Designing a nanobody against LSm3

LSm3, a U6 snRNA-associated Sm-like protein, is a subunit of ring-shaped complexes that bind RNA in eukaryotes. The binder was a 114-residue nanobody, numbered here sequentially along its chain, as is the target.

Target sequence: MTDVDTSGGSEPLDLIGLSLNENVFVKLRGGRELYGLLHAYDIHCSMVLGNVEETVFEYVEGSPKLEARKKKSEMLFVRGDSVILVTSNPPKRP

Starting nanobody: QVQLVESGGGLVQAGGSLRLSCAASGSIENAYFLGWYRQAPGKQRELVAAILKGGTLNYADSVKGRFTLSRDNAKNTVYLQMNSLKPEDTAVYYCNVLLEKPYWGQGTQVTVSS

Co-folded model of the target and the binder:
Amino acid sequence: MTDVDTSGGSEPLDLIGLSLNENVFVKLRGGRELYGLLHAYDIHCSMVLGNVEETVFEYVEGSPKLEARKKKSEMLFVRGDSVILVTSNPPKRP
Amino acid sequence: QVQLVESGGGLVQAGGSLRLSCAASGSIENAYFLGWYRQAPGKQRELVAAILKGGTLNYADSVKGRFTLSRDNAKNTVYLQMNSLKPEDTAVYYCNVLLEKPYWGQGTQVTVSS
């Protein structure tokens, strides 16, 4: 099989397949962002990422702006129905 | 807390076969990810084969058509059948299961001589 059918979005499965064993940036519903090594995926865009850095944006008490918090995980399973965007060109960190 | 024990590694001639087993001390039925990694000396660890929750199989391109991953939930065991082995398959093979956190075995050596 040379292609995998996608069931939604703008070609997320094509980008996912090309990024196997490479680092990917994943944006999830609810503002969570992940950066990690793509170990595996399926046709529903579910993924297993390794060496993951998660960024969560949240309001801090008394602050009018969102603050970024980082969390690291050795491995995470990501449900495909939570995925908004996957890119093999992760954004540069400030 | 789950412990994983690999077995079935060894020395084999090119073109031969081996079957690796990974016995878990607890249930693997609800794992998000079950699979095998390998690491050759001086190289980074790489995924060889995996089953995701839902049953989807992923294989590294270098082993497609030669390796078959399977599981026996009743025995809490994951298997890797390795056929048509090549010298470049020589590595330590590690079992991995993702439950509430990732669990790793200690590894089993596979050596393929030409």

The starting design sat on a site made mostly of strands, including target H39, A40, Y41, D42, V48, M75 and F77, plus E74 in a loop. Every structure and binding outcome here was computed, and none was measured.

Round 1. N58D changed a CDR2 residue that lay against target A40 and hydrogen-bonded to the backbone of target Y41. Binding was predicted to hold about steady. The nanobody took a different pose, with D58 forming a salt bridge to target R29, apparently trading one polar contact for another. The starting design stayed in place.

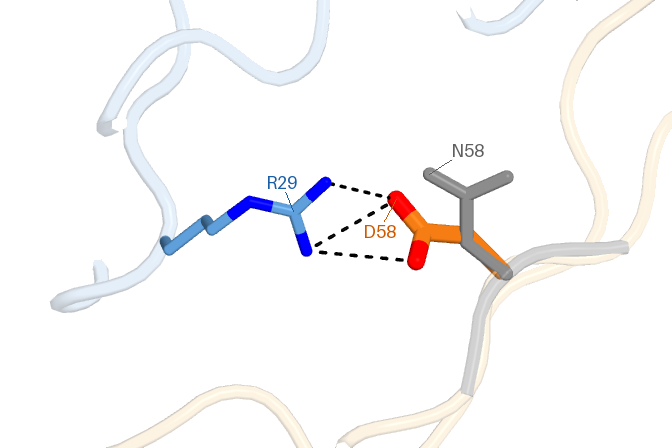
N58D beside target R29, with the old binder laid onto the new pose (old side chain gray, new one orange, target residues blue). Here and below, any dashes link polar atoms that lie close in one sampled model; a bond that most other predictions lack is treated as absent in the text.

Round 2. L98Y replaced a CDR3 leucine resting on target M75 and F77. Its predicted effect was to leave binding much as it was. The tyrosine kept both contacts, reached target L76 and hydrogen-bonded to the F77 backbone. Losses elsewhere, including binder W104's hydrogen bond to target E74, may have offset the gains. The change was not kept.

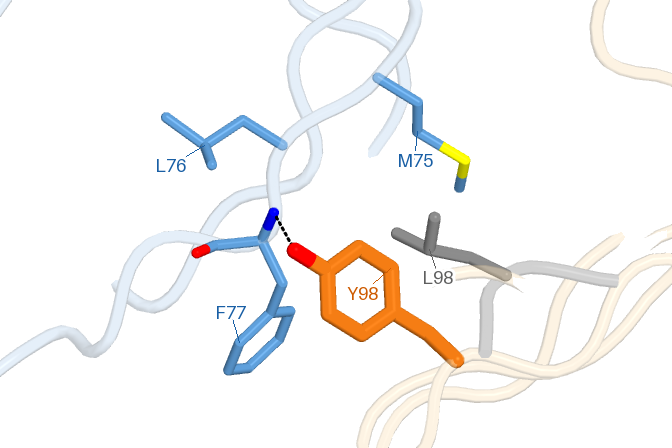
L98Y with target M75, L76 and F77.

Round 3. P102A swapped out a CDR3 proline that touched target E74 and M75. With alanine in place, the modelled nanobody bound about as before. A102 touched only M75, suggesting that the proline's contact with E74 mattered little. The starting design remained the best so far.

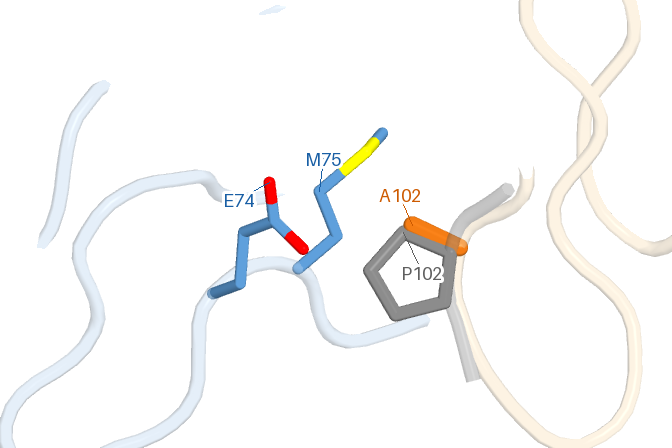
P102A with target E74 and M75.

Round 4. F33W and L98R came together. F33, in CDR1, had touched target V48 and M75, and L98 had touched M75 and F77. The binder was expected to bind much less tightly, and no reliable pose emerged. A charge on this hydrophobic patch was a plausible cause, though the pairing left that open. Both were dropped.

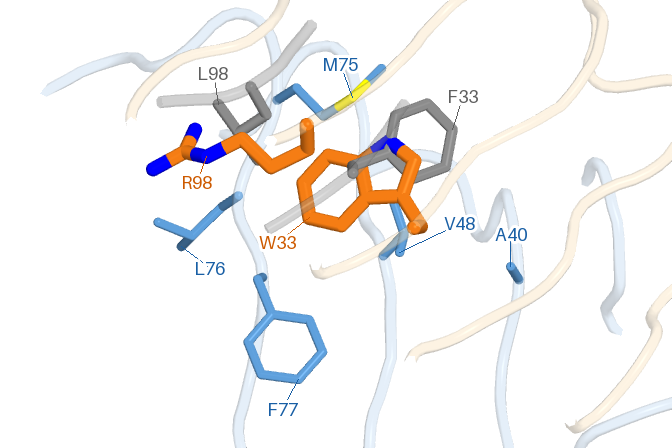
F33W and L98R with target A40, V48, M75, L76 and F77.

Round 5. T56V and N58F altered two CDR2 residues, the first touching target D42 and the second target A40 and the Y41 backbone. The model suggested that the pair hindered recognition, and it could not place the binder with confidence. Both changes removed polar groups, and phenylalanine cannot make asparagine's side-chain hydrogen bond, so either could have contributed. Neither was kept.

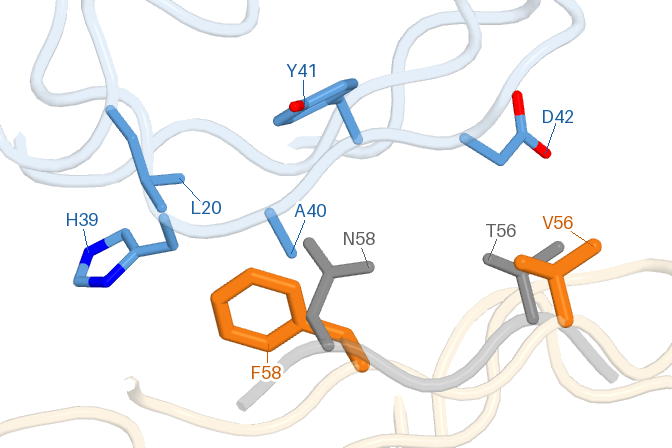
T56V and N58F with target L20, H39, A40, Y41 and D42.

Round 6. P102R put arginine in place of the proline next to target E74 and M75. The variant was predicted to engage the target far more weakly than the best design so far, and was discarded. Its pose was uncertain. Since alanine had been tolerated, arginine's size or charge seemed a likelier problem than losing proline.

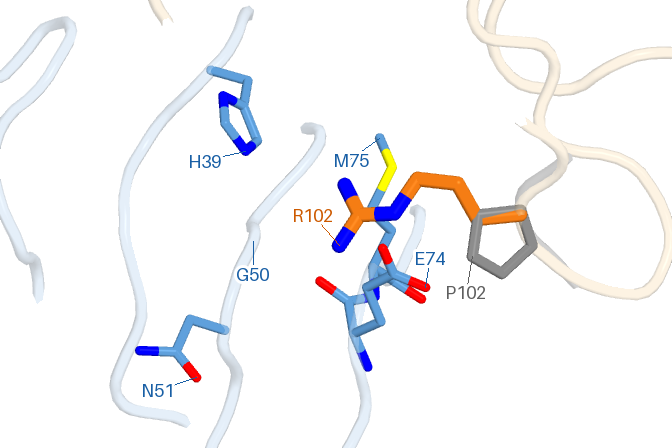
P102R laid onto the earlier design's pose, with target H39, G50, N51, E74 and M75.

Round 7. N96F was combined with P102R. Both original CDR3 residues touched target M75, and P102 also touched E74. Predicted binding worsened, though less than with P102R alone. F96 and R102 both met M75, and R102 formed a salt bridge with E74, but binder F33 and L98 lost M75. The larger side chains may have crowded their neighbours off it. The pair was dropped.

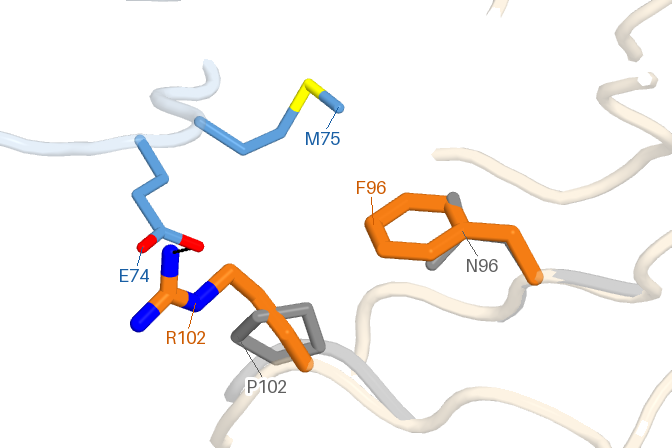
N96F and P102R with target E74 and M75, the old binder laid onto the new pose.

Round 8. L52G removed a CDR2 side chain that lay across target A40, Y41 and V48. The computed effect was to weaken binding, and no dependable pose was found. Glycine probably left a gap in the packing and made the loop more flexible. L52 stayed.

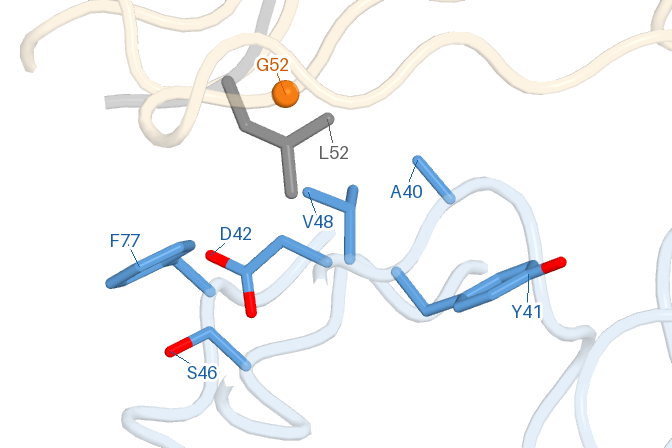
L52G with target A40, Y41, D42, S46, V48 and F77.

Round 9. F33W was paired with P102S. F33 had rested on target V48 and M75, and P102 on E74 and M75. With both in place, the modelled binder held on about as before. W33 lay against target H39, A40 and V48, while S102 only grazed the proline's partners. Tryptophan could apparently fit, casting more suspicion on L98R in round 4. Neither change was carried forward.

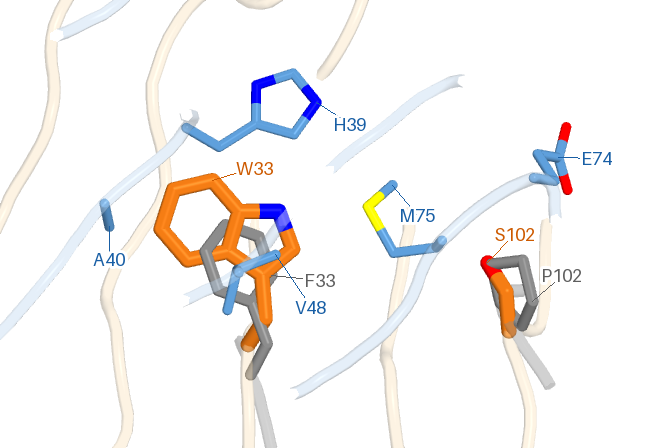
F33W and P102S with target H39, A40, V48, E74 and M75.

Round 10. F33L and K53L replaced the phenylalanine on target V48 and M75 and a CDR2 lysine with no steady target contact. The binder was expected to bind more tightly, and this became the best design so far. L33 kept only V48, L53 brushed target D42, and binder L98 gained V48 as L52 lost it. The leucines may have let the hydrophobic surfaces settle together better, but neither could be credited alone.

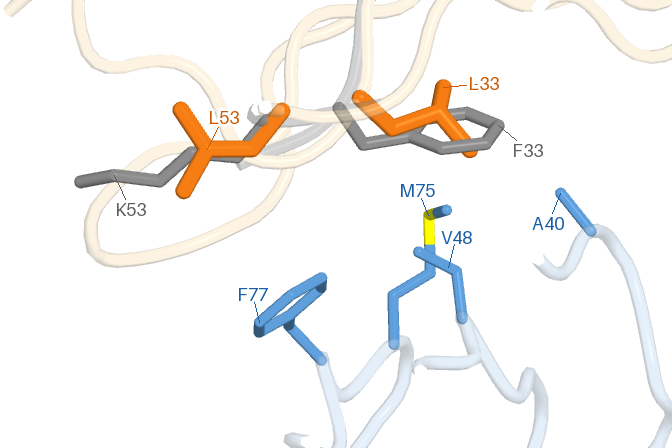
F33L and K53L with target A40, V48, M75 and F77.

Round 11. P102I, made on this new design, replaced the proline still touching target E74 and M75. The model suggested that it severely hindered recognition. I102 kept both contacts, but binder N96 lost M75. As with arginine, the side chain may have been too large for the spot. It was dropped.

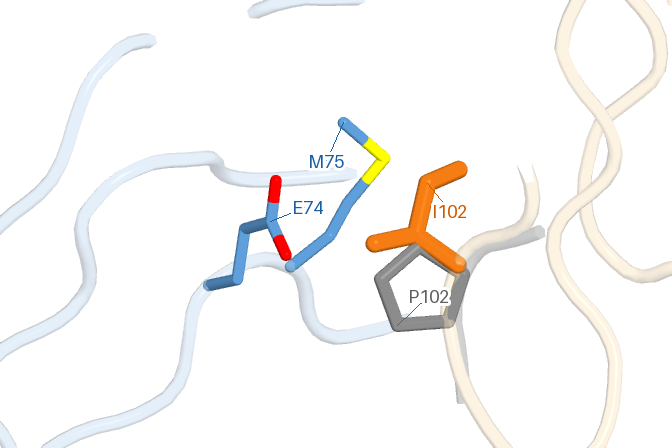
P102I with target E74 and M75.

Round 12. Y32D, at a CDR1 tyrosine touching target F77, was combined with P102I beside target E74 and M75. The variant was predicted to engage the target far more weakly than the best design so far. D32 and I102 kept those contacts, but binder N96 lost target M75 and L98 lost V48. P102I alone had caused a large drop, leaving the role of Y32D unclear. Both were discarded.

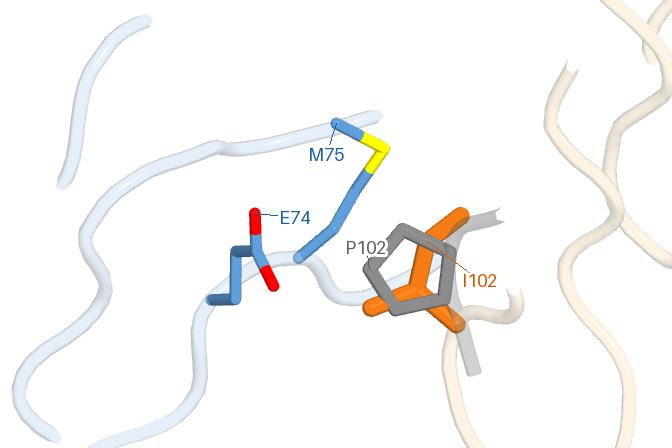
P102I, one of this round's changes, with target E74 and M75.

Round 13. T56P changed the threonine resting on target D42. Modelled binding worsened, and threonine stayed. P56 still touched D42, so the contacts offered no explanation. Like the valine in round 5, proline lacks a hydroxyl, which may suit an acidic neighbour less well.

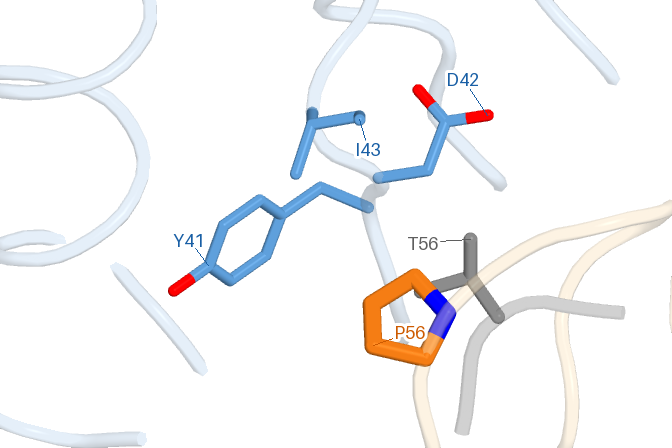
T56P with target Y41, D42 and I43.

Round 14. L33R replaced the leucine on target V48. Its predicted effect was to weaken binding sharply, leaving no trustworthy pose. Phenylalanine, tryptophan and leucine had all been accommodated here, so burying a charge against valine was the likely cost. L33 stayed.

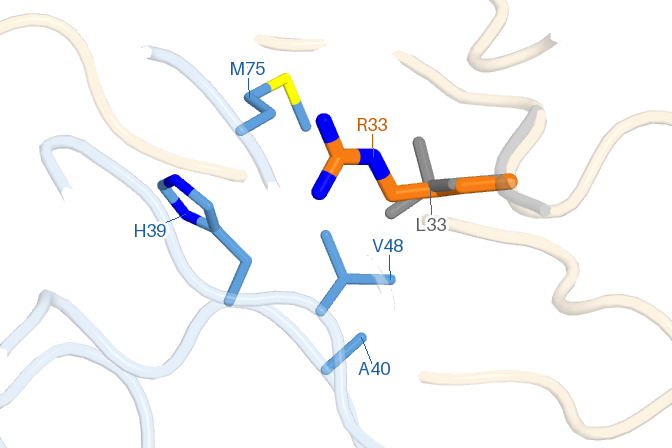
L33R laid onto the earlier design's pose, with target H39, A40, V48 and M75.

Round 15. G55V changed a CDR2 glycine with no steady target contact. Once valine was in place, the modelled nanobody bound more tightly, and the change joined the best design so far. V55 made no steady contact either, but binder L52 gained target D42. In the framework, E46 reached target N21, and L47 formed a backbone hydrogen bond to it. The effect seemed indirect, perhaps through the shape of CDR2.

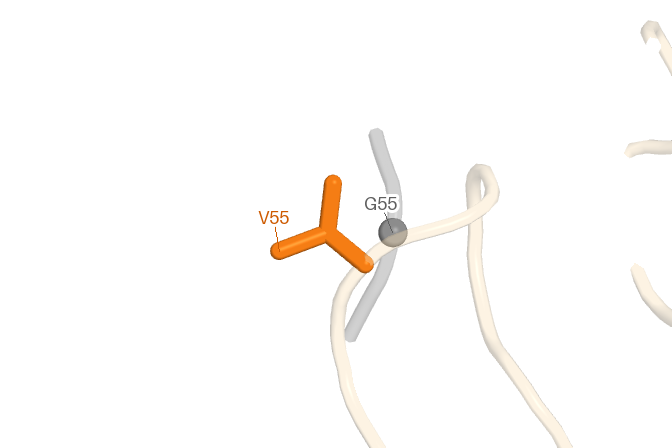
G55V, with no target residue close enough to be drawn.

Round 16. Y32R replaced the tyrosine against target F77. The binder was expected to bind about as tightly. R32 still touched F77, suggesting that a long charged side chain could stand in for the ring here. The change was not kept.

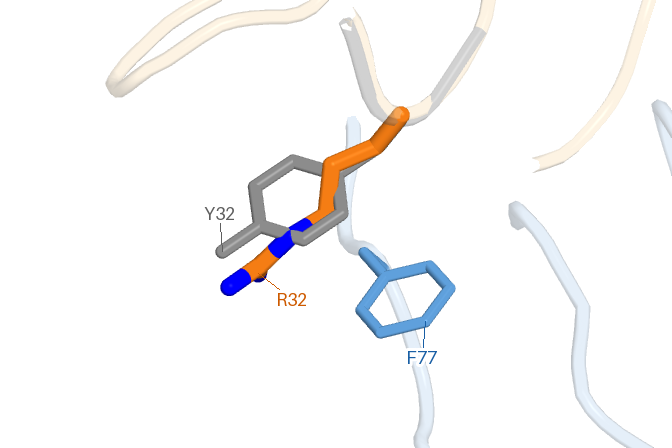
Y32R with target F77.

Round 17. L98K and P102M altered two CDR3 residues on target M75, with L98 also touching target V48. The model suggested that the pair greatly hindered recognition, and the pose was unresolved. Charge at 98 and bulk at 102 had both accompanied earlier losses, so either or both could have been responsible. Both were dropped.

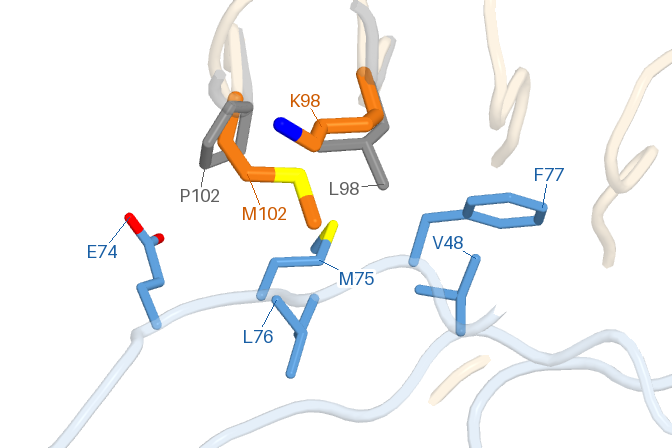
L98K and P102M laid onto the earlier design's pose, with target V48, E74, M75, L76 and F77.

Round 18. Y59E changed a CDR2 tyrosine that only grazed target L20. The variant was predicted to engage the target about as strongly as the best design so far, and was not adopted. E59 made no steady contact. Binder L98 gained target F77, while the contacts with target N21 vanished, suggesting that these were not essential.

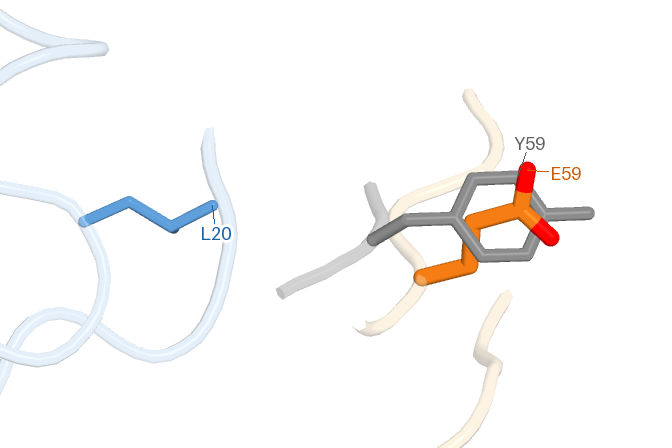
Y59E with target L20.

Round 19. L52M and L53E came together. L52 by then covered target A40, Y41, D42, S46 and F77, and L53 rested on F77. Predicted binding worsened greatly. M52 still made broad contact, but E53 sat close to the like-charged target D42, and binder E46 and N58 lost target N21 and L20, respectively. Repulsion was a likely cause, though methionine's share was unknown. Neither change was kept.

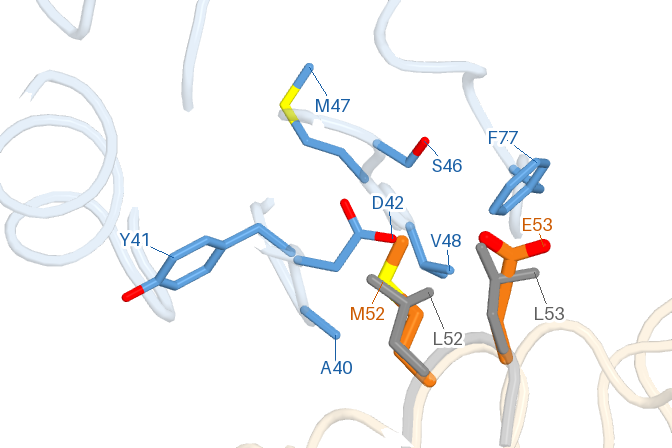
L52M and L53E with target A40, Y41, D42, S46, M47, V48 and F77.

The best design overall came from round 15 and carried F33L, K53L and G55V. It was predicted to bind far better than the start, with moderate confidence in the modelled interface.

Final nanobody: QVQLVESGGGLVQAGGSLRLSCAASGSIENAYLLGWYRQAPGKQRELVAAILLGVTLNYADSVKGRFTLSRDNAKNTVYLQMNSLKPEDTAVYYCNVLLEKPYWGQGTQVTVSS

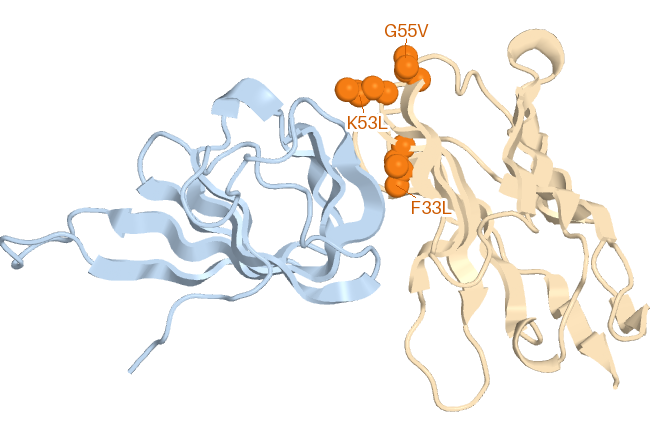
The final complex, with the target pale blue, the binder pale orange and side chains that differ from the start as orange spheres.

For this target, the predictions favor hydrophobic cover over V48, M75 and F77. On the binder, that means leucine or an aromatic ring at 33 and 98, a substantial side chain such as leucine at 52, and a small residue at 102. Leucine at 53 and valine at 55 belong to the favored design, although 55 seems to act indirectly. Position 32 accepts tyrosine or arginine.

Polar contacts surround that patch: binder Y37 with target H39, T56 with D42, N58 with the Y41 backbone, and R45 and W104 with E74. The predictions argue against arginine at 33, glycine at 52, proline at 56 and bulk at 102. Less certainly, since these were only tried in pairs, they also disfavor a positive charge at 98 and an acid at 53, beside target D42.